# Substitutions in an antibody Fv against a gammaproteobacterial acyl-CoA-binding protein

Target, acyl-CoA-binding protein from Gammaproteobacteria: MTFSQFCRRAIMPFHTQTVKDYAMSDLQKAFEEALNYVKTAEGDFSPSNEMKLEMYALYKQASEGDVSGSRPGMMDFVGRAKYDAWSKLQGVSKDEAMQRYVDVIADLKKRYS

Starting Fv, with heavy (HC) and light (LC) chains each numbered sequentially: VH: QVQLQESGPGLVKPSETLSLTCTVSGFSSSEDLDHWVRQAPGKGLEWLGVIPSDRKTSYNTPFTSRLTISVDTSKNQFSLKLSSVTAADTAVYYCARSDDSIAEHWGQGTLVTVSS VL: EIVLTQSPDFQSVTPKEKVTITCRASQSSFLGTHWYQQKPDQSPKLLIKHSNQLASGIPSRFSGSGSGTDFTLTINSLEAEDAATYYCQQWSNYPLTFGQGTKLEIK

All structures and binding outcomes here are predicted, not measured.

## Trial 1: LC G32A

LC G32A, in CDR-L1, is predicted to diminish binding, so the starting design remains the running best. The glycine only grazes target N49, and with alanine the complex cannot be modelled reliably. The added methyl may crowd the loop in this background, but the contacts do not settle it.

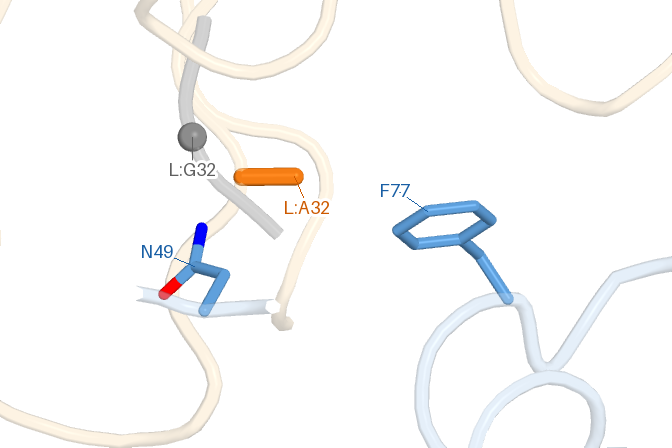
LC G32A with target N49 and F77, showing the old side chain in gray, the new one in orange and target residues in blue. The close-ups each come from a single predicted structure, whose polar contacts are dashed; some don't hold up in repeat predictions, and the text doesn't count them.

## Trial 2: LC F30L

LC F30L, also in CDR-L1, is predicted to boost binding and becomes the running best. The phenylalanine lies against target K52, L53, V78 and K82, all in helices. Leucine keeps K52 and L53, trades the other two for F6, and hydrogen-bonds through its backbone to target N49. LC Y94 also gains contact with target F77. The smaller hydrophobe plausibly lets the loop seat better against the helices.

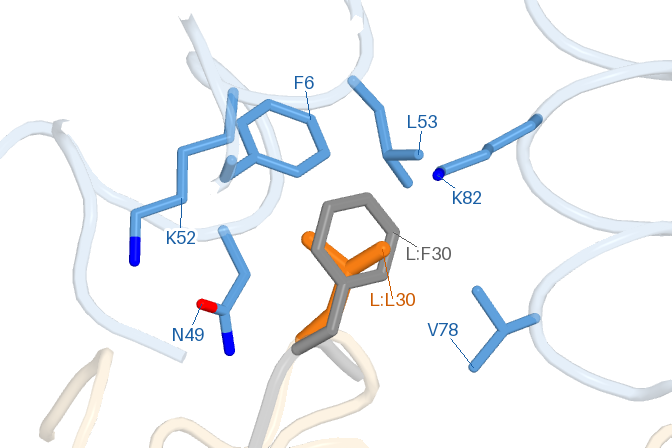
LC F30L with target F6, N49, K52, L53, V78 and K82, the old binder overlaid on the new pose.

## Trial 3: LC G32T

LC G32T is predicted to be severely damaging and is dropped. Where glycine brushes target N49, the threonine variant has no dependable placement. A beta-branched side chain may be too bulky here, or may resist the backbone shape the loop needs.

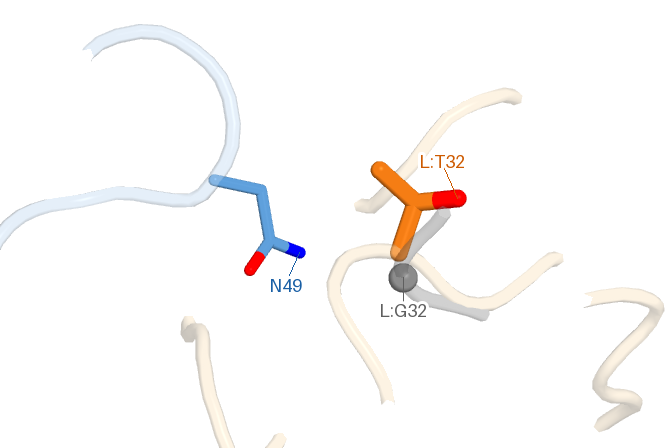
LC G32T with target N49, the variant overlaid on the earlier design's pose.

## Trial 4: LC N52V and LC L96I

Together, LC N52V and LC L96I are expected to hurt badly, and neither is kept. LC N52 in CDR-L2 only skims target E50, while LC L96 in CDR-L3 rests against target F77. Isoleucine could fit that ring poorly, and valine removes a polar partner for the glutamate, but the variant's pose is too uncertain to tell which matters.

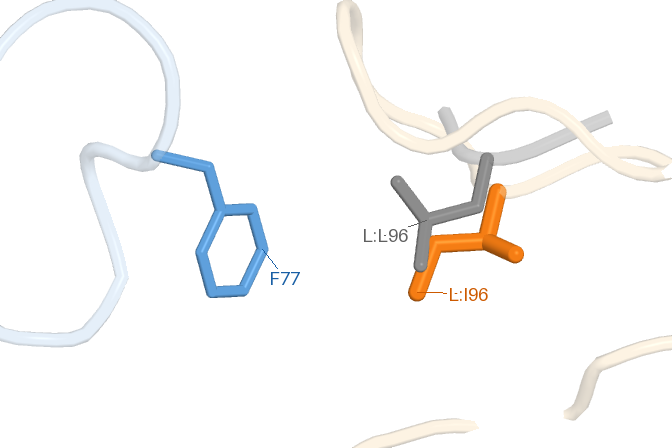
LC L96I with target F77.

## Trial 5: HC E31F

HC E31F, in CDR-H1, is predicted to diminish binding sharply, and the running best stands. The glutamate forms salt bridges with target R71 and R80, and without it no credible complex emerges. A neutral ring cannot balance those arginines, so lost charge pairing is the likely cause.

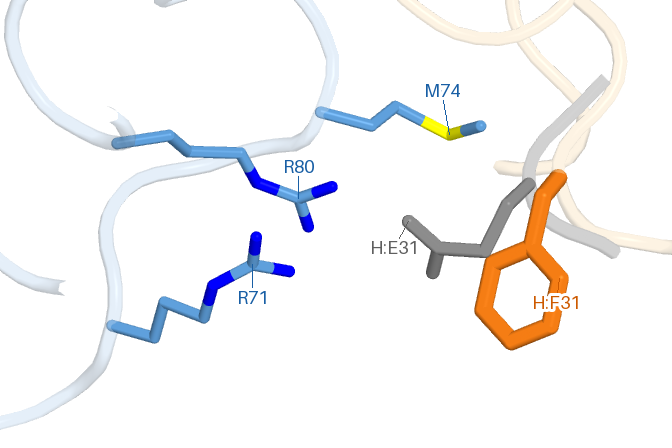
HC E31F with target R71, M74 and R80.

## Trial 6: HC S30I, LC Q27F and LC L31Q

The combination of HC S30I, LC Q27F and LC L31Q is predicted to be highly damaging and is discarded. HC S30 and LC Q27 are peripheral, just reaching target M74 and M1 respectively, whereas LC L31 sits against target F77 and V78. A polar amide on that hydrophobic patch is my first suspect, though the variant cannot be placed reliably and no substitution is isolated.

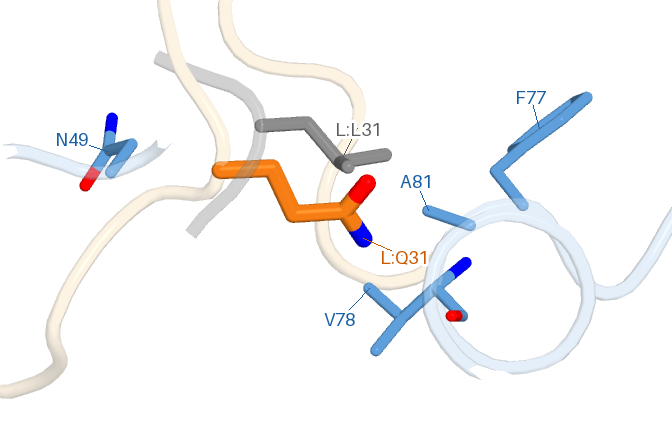
LC L31Q with target N49, F77, V78 and A81, the variant overlaid on the earlier design's pose.

## Trial 7: LC L31M, LC W91F and LC L96V

LC L31M, LC W91F and LC L96V are expected to hurt greatly, leaving the running best unchanged. All three original side chains contact target F77, from CDR-L1 and CDR-L3. The replacements remain hydrophobic, yet the model finds no convincing binding mode. Shape probably matters around this ring, although the blame cannot be divided.

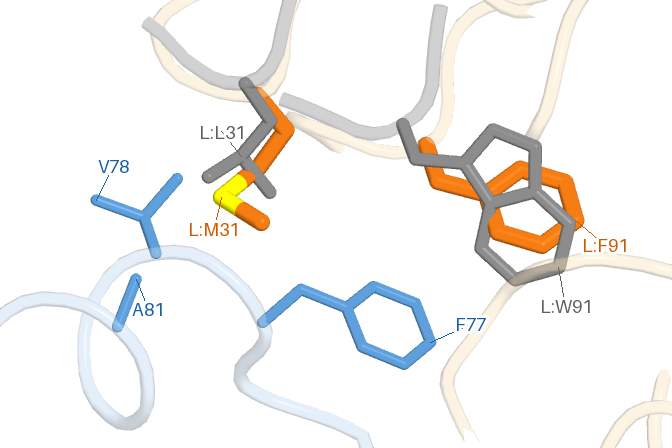
LC L31M and LC W91F with target F77, V78 and A81.

## Trial 8: HC P52G and LC G32A

Pairing HC P52G with LC G32A is predicted to be advantageous, and both enter the running best. The CDR-H2 proline leans on target loop residues M74 and M75. Glycine keeps only a glancing contact with M74, but HC D54 now settles against that methionine, perhaps because the CDR is freer to adjust. Meanwhile LC A32 meets target N49, and LC L30 reaches target K82. Alanine alone fares worse in trial 1, so its effect seems to depend on the background.

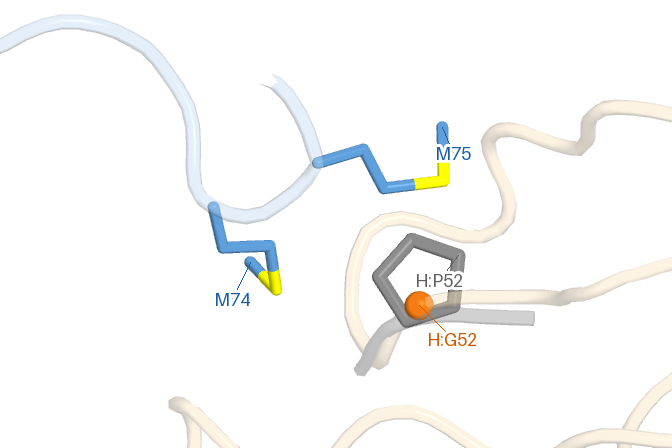
HC P52G with target M74 and M75.

## Trial 9: LC W91T

LC W91T is predicted to be tolerated, with no clear gain, so the running best keeps tryptophan. The indole lies against target F77, which threonine hardly reaches. That contact appears dispensable, perhaps because other side chains already surround the ring.

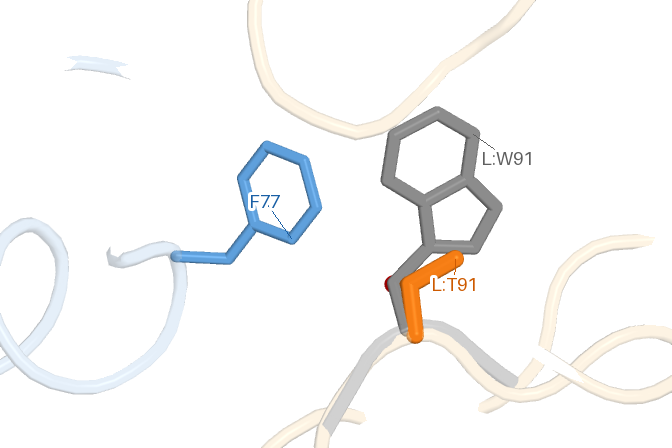
LC W91T with target F77, the old binder overlaid on the new pose.

## Trial 10: HC R55G and LC A32G

HC R55G with LC A32G is expected neither to help nor to hurt, and the pair is not adopted. HC position 55, in CDR-H2, has no persistent target contact as either residue. Restoring LC G32 loosens its contact with target N49, which LC S67 picks up, and LC L30 loses target K82. The alanine thus looks unnecessary, pointing to HC P52G as the likelier contributor in trial 8.

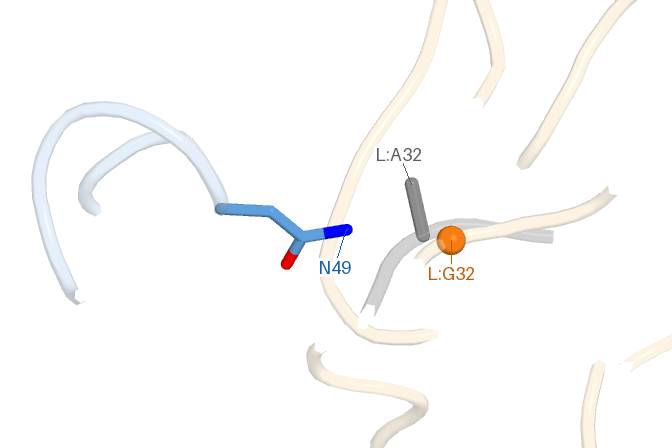
LC A32G with target N49.

## Trial 11: LC S29V, LC A32G and LC W91T

LC S29V, LC A32G and LC W91T are together predicted to boost binding, making this the running best. In CDR-L1, LC V29 keeps the serine's backbone hydrogen bond to target N49 but loses the one to K52. LC G32 and LC T91 only brush target N49 and F77 respectively, and LC L30 lets go of target K82. These thinner contacts do not explain the gain. Valine is a tempting candidate, since the other two substitutions look neutral in trials 9 and 10, but it is not tested alone.

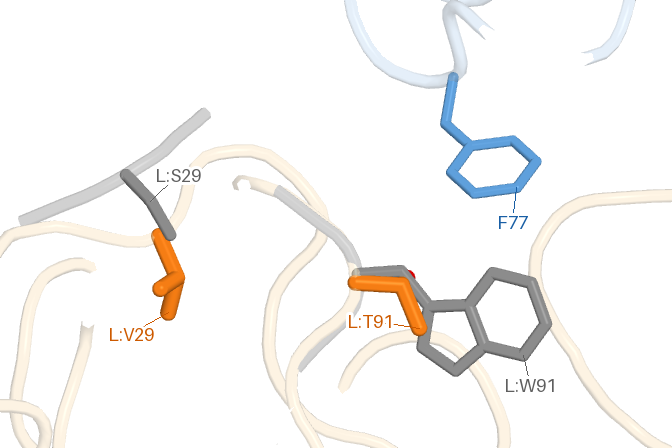
LC S29V and LC W91T with target F77, the old binder overlaid on the new pose.

## Trial 12: LC L30Q

LC L30Q is expected to hurt, so leucine stays. Glutamine keeps target F6 and reaches V78, but gives up K52, L53 and the backbone bond to N49. Hydrogen bonds also disappear between LC S28 and target K52, LC N52 and target E50, and the LC G68 backbone and target N49. The leucine seems to be a hydrophobic anchor that holds this polar network in register.

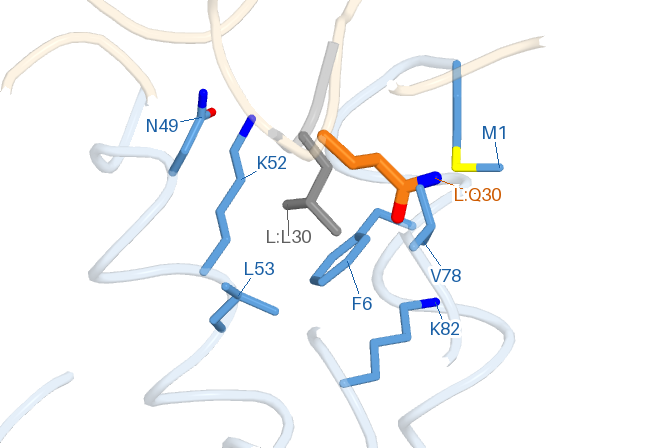
LC L30Q with target M1, F6, N49, K52, L53, V78 and K82.

## Trial 13: HC D54V, LC S28V and LC L31D

With HC D54V, LC S28V and LC L31D, binding is predicted to diminish steeply, and none is retained. In the running best, HC D54 contacts target M74, LC S28 hydrogen-bonds to target K52, and LC L31 covers target F77 and V78. The variant yields no trustworthy pose. Burying a carboxylate on that hydrophobic patch should be costly, but the other two substitutions may contribute.

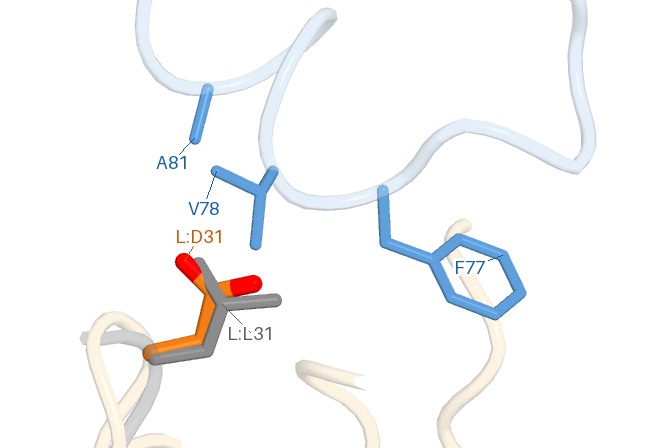
LC L31D with target F77, V78 and A81, the variant overlaid on the earlier design's pose.

## Trial 14: HC E31D, HC D54E and LC T91N

HC E31D, HC D54E and LC T91N are predicted to be very damaging as a set and are rejected. The shorter HC D31 loses the salt bridges to target R71 and R80, only grazing M74 and R80, while HC E54 no longer holds target M74. LC N91 fits closer to target F77, and LC L30 regains target K82 but loses its backbone bond to N49. Both acids keep their charge, which suggests that length matters too, though no single cause is isolated.

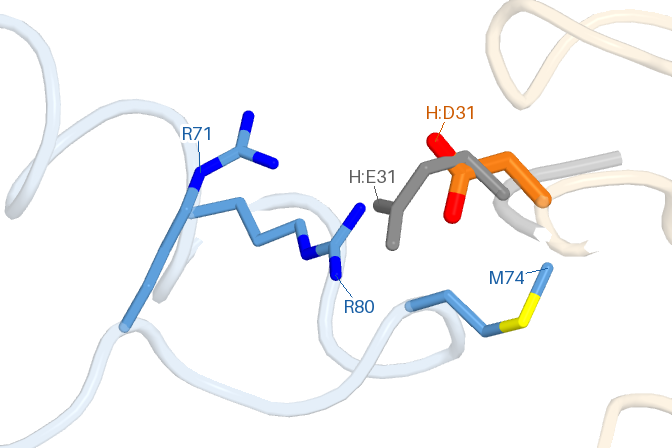
HC E31D with target R71, M74 and R80.

## Trial 15: HC R55G

On its own, HC R55G is predicted to leave binding essentially unchanged, and the running best keeps arginine. Neither residue engages the target consistently, in agreement with trial 10.

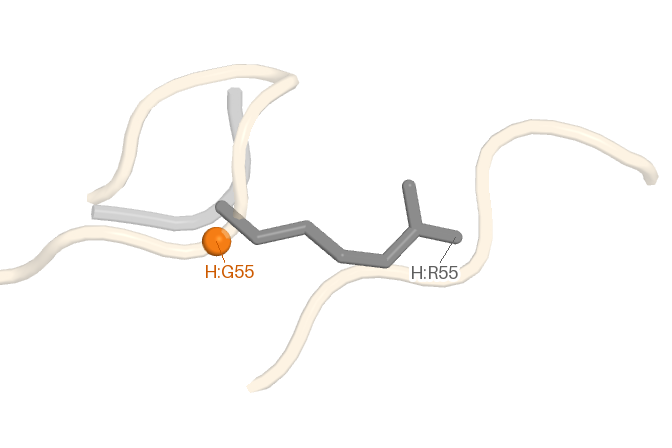
HC R55G, with no target residue near enough to draw.

## Trial 16: HC K56E, HC D100G and LC G32S

HC K56E, HC D100G and LC G32S are predicted to be tolerated together but do not displace the running best. Before and after, HC position 56 in CDR-H2 only skims target M75, as HC position 100 in CDR-H3 does target F77. LC S32 adds a hydrogen bond to target N49, while HC E31 loses its salt bridge to target R71. The gain and loss may cancel.

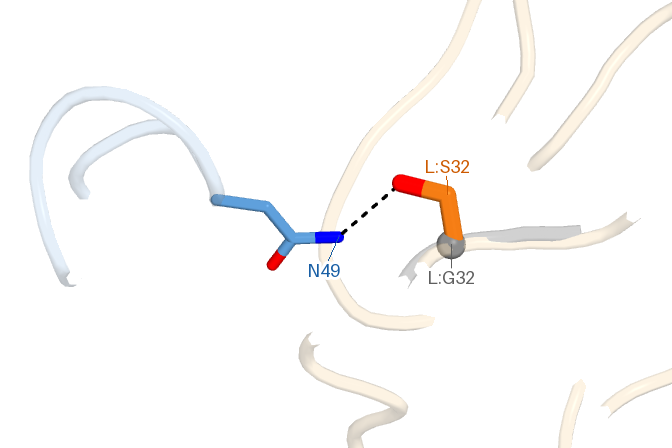
LC G32S with target N49.

## The final design: HC P52G, LC S29V, LC F30L and LC W91T

The overall best comes from trial 11 and is predicted to bind far better than the start.

Final sequence: VH: QVQLQESGPGLVKPSETLSLTCTVSGFSSSEDLDHWVRQAPGKGLEWLGVIGSDRKTSYNTPFTSRLTISVDTSKNQFSLKLSSVTAADTAVYYCARSDDSIAEHWGQGTLVTVSS VL: EIVLTQSPDFQSVTPKEKVTITCRASQSVLLGTHWYQQKPDQSPKLLIKHSNQLASGIPSRFSGSGSGTDFTLTINSLEAEDAATYYCQQTSNYPLTFGQGTKLEIK

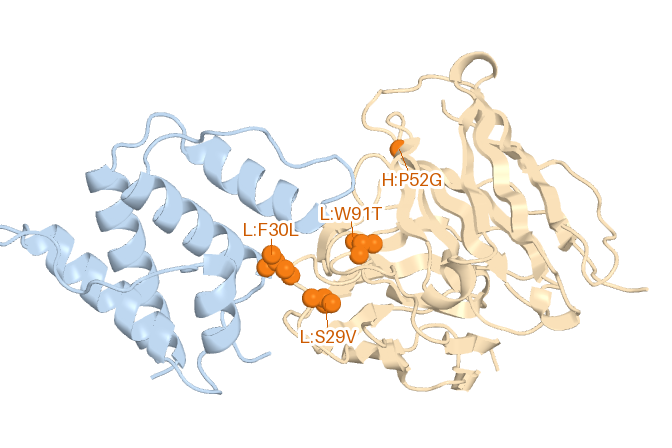
The whole final complex, with the target in pale blue, the binder in pale orange and side chains that differ from the start as orange spheres.

## What this target wants from a binder

The predictions favor a hydrophobic core flanked by precise polar contacts. Against target F6, K52 and L53, leucine at LC 30 does better than phenylalanine or glutamine. Around it, LC S28, LC N52 and the backbone at LC 29, 30 and 68 hydrogen-bond to the target's N49, E50 and K52. On the other flank, HC 31 is best left as glutamate, with the charge and reach for target R71 and R80.

Between them, target F77 is surrounded by LC L31, Y94 and L96 and HC L33 and S101. The models argue for keeping both LC leucines: every variant that changes either fares far worse, though always alongside other substitutions. Target M74 and M75 are covered by HC L33, HC D54 and LC Y94. Glycine at HC 52 and valine at LC 29 are favored, with evidence only from combinations.

There is latitude at HC 55, apparently at HC 56 and 100, and at LC 91, where threonine serves as well as tryptophan. LC 32 is safest as glycine, with alanine or serine acceptable in some backgrounds. The predictions discourage a branched residue there, polar groups at LC 30 and probably LC 31, and giving up the pairing of HC E31 with the target's arginines.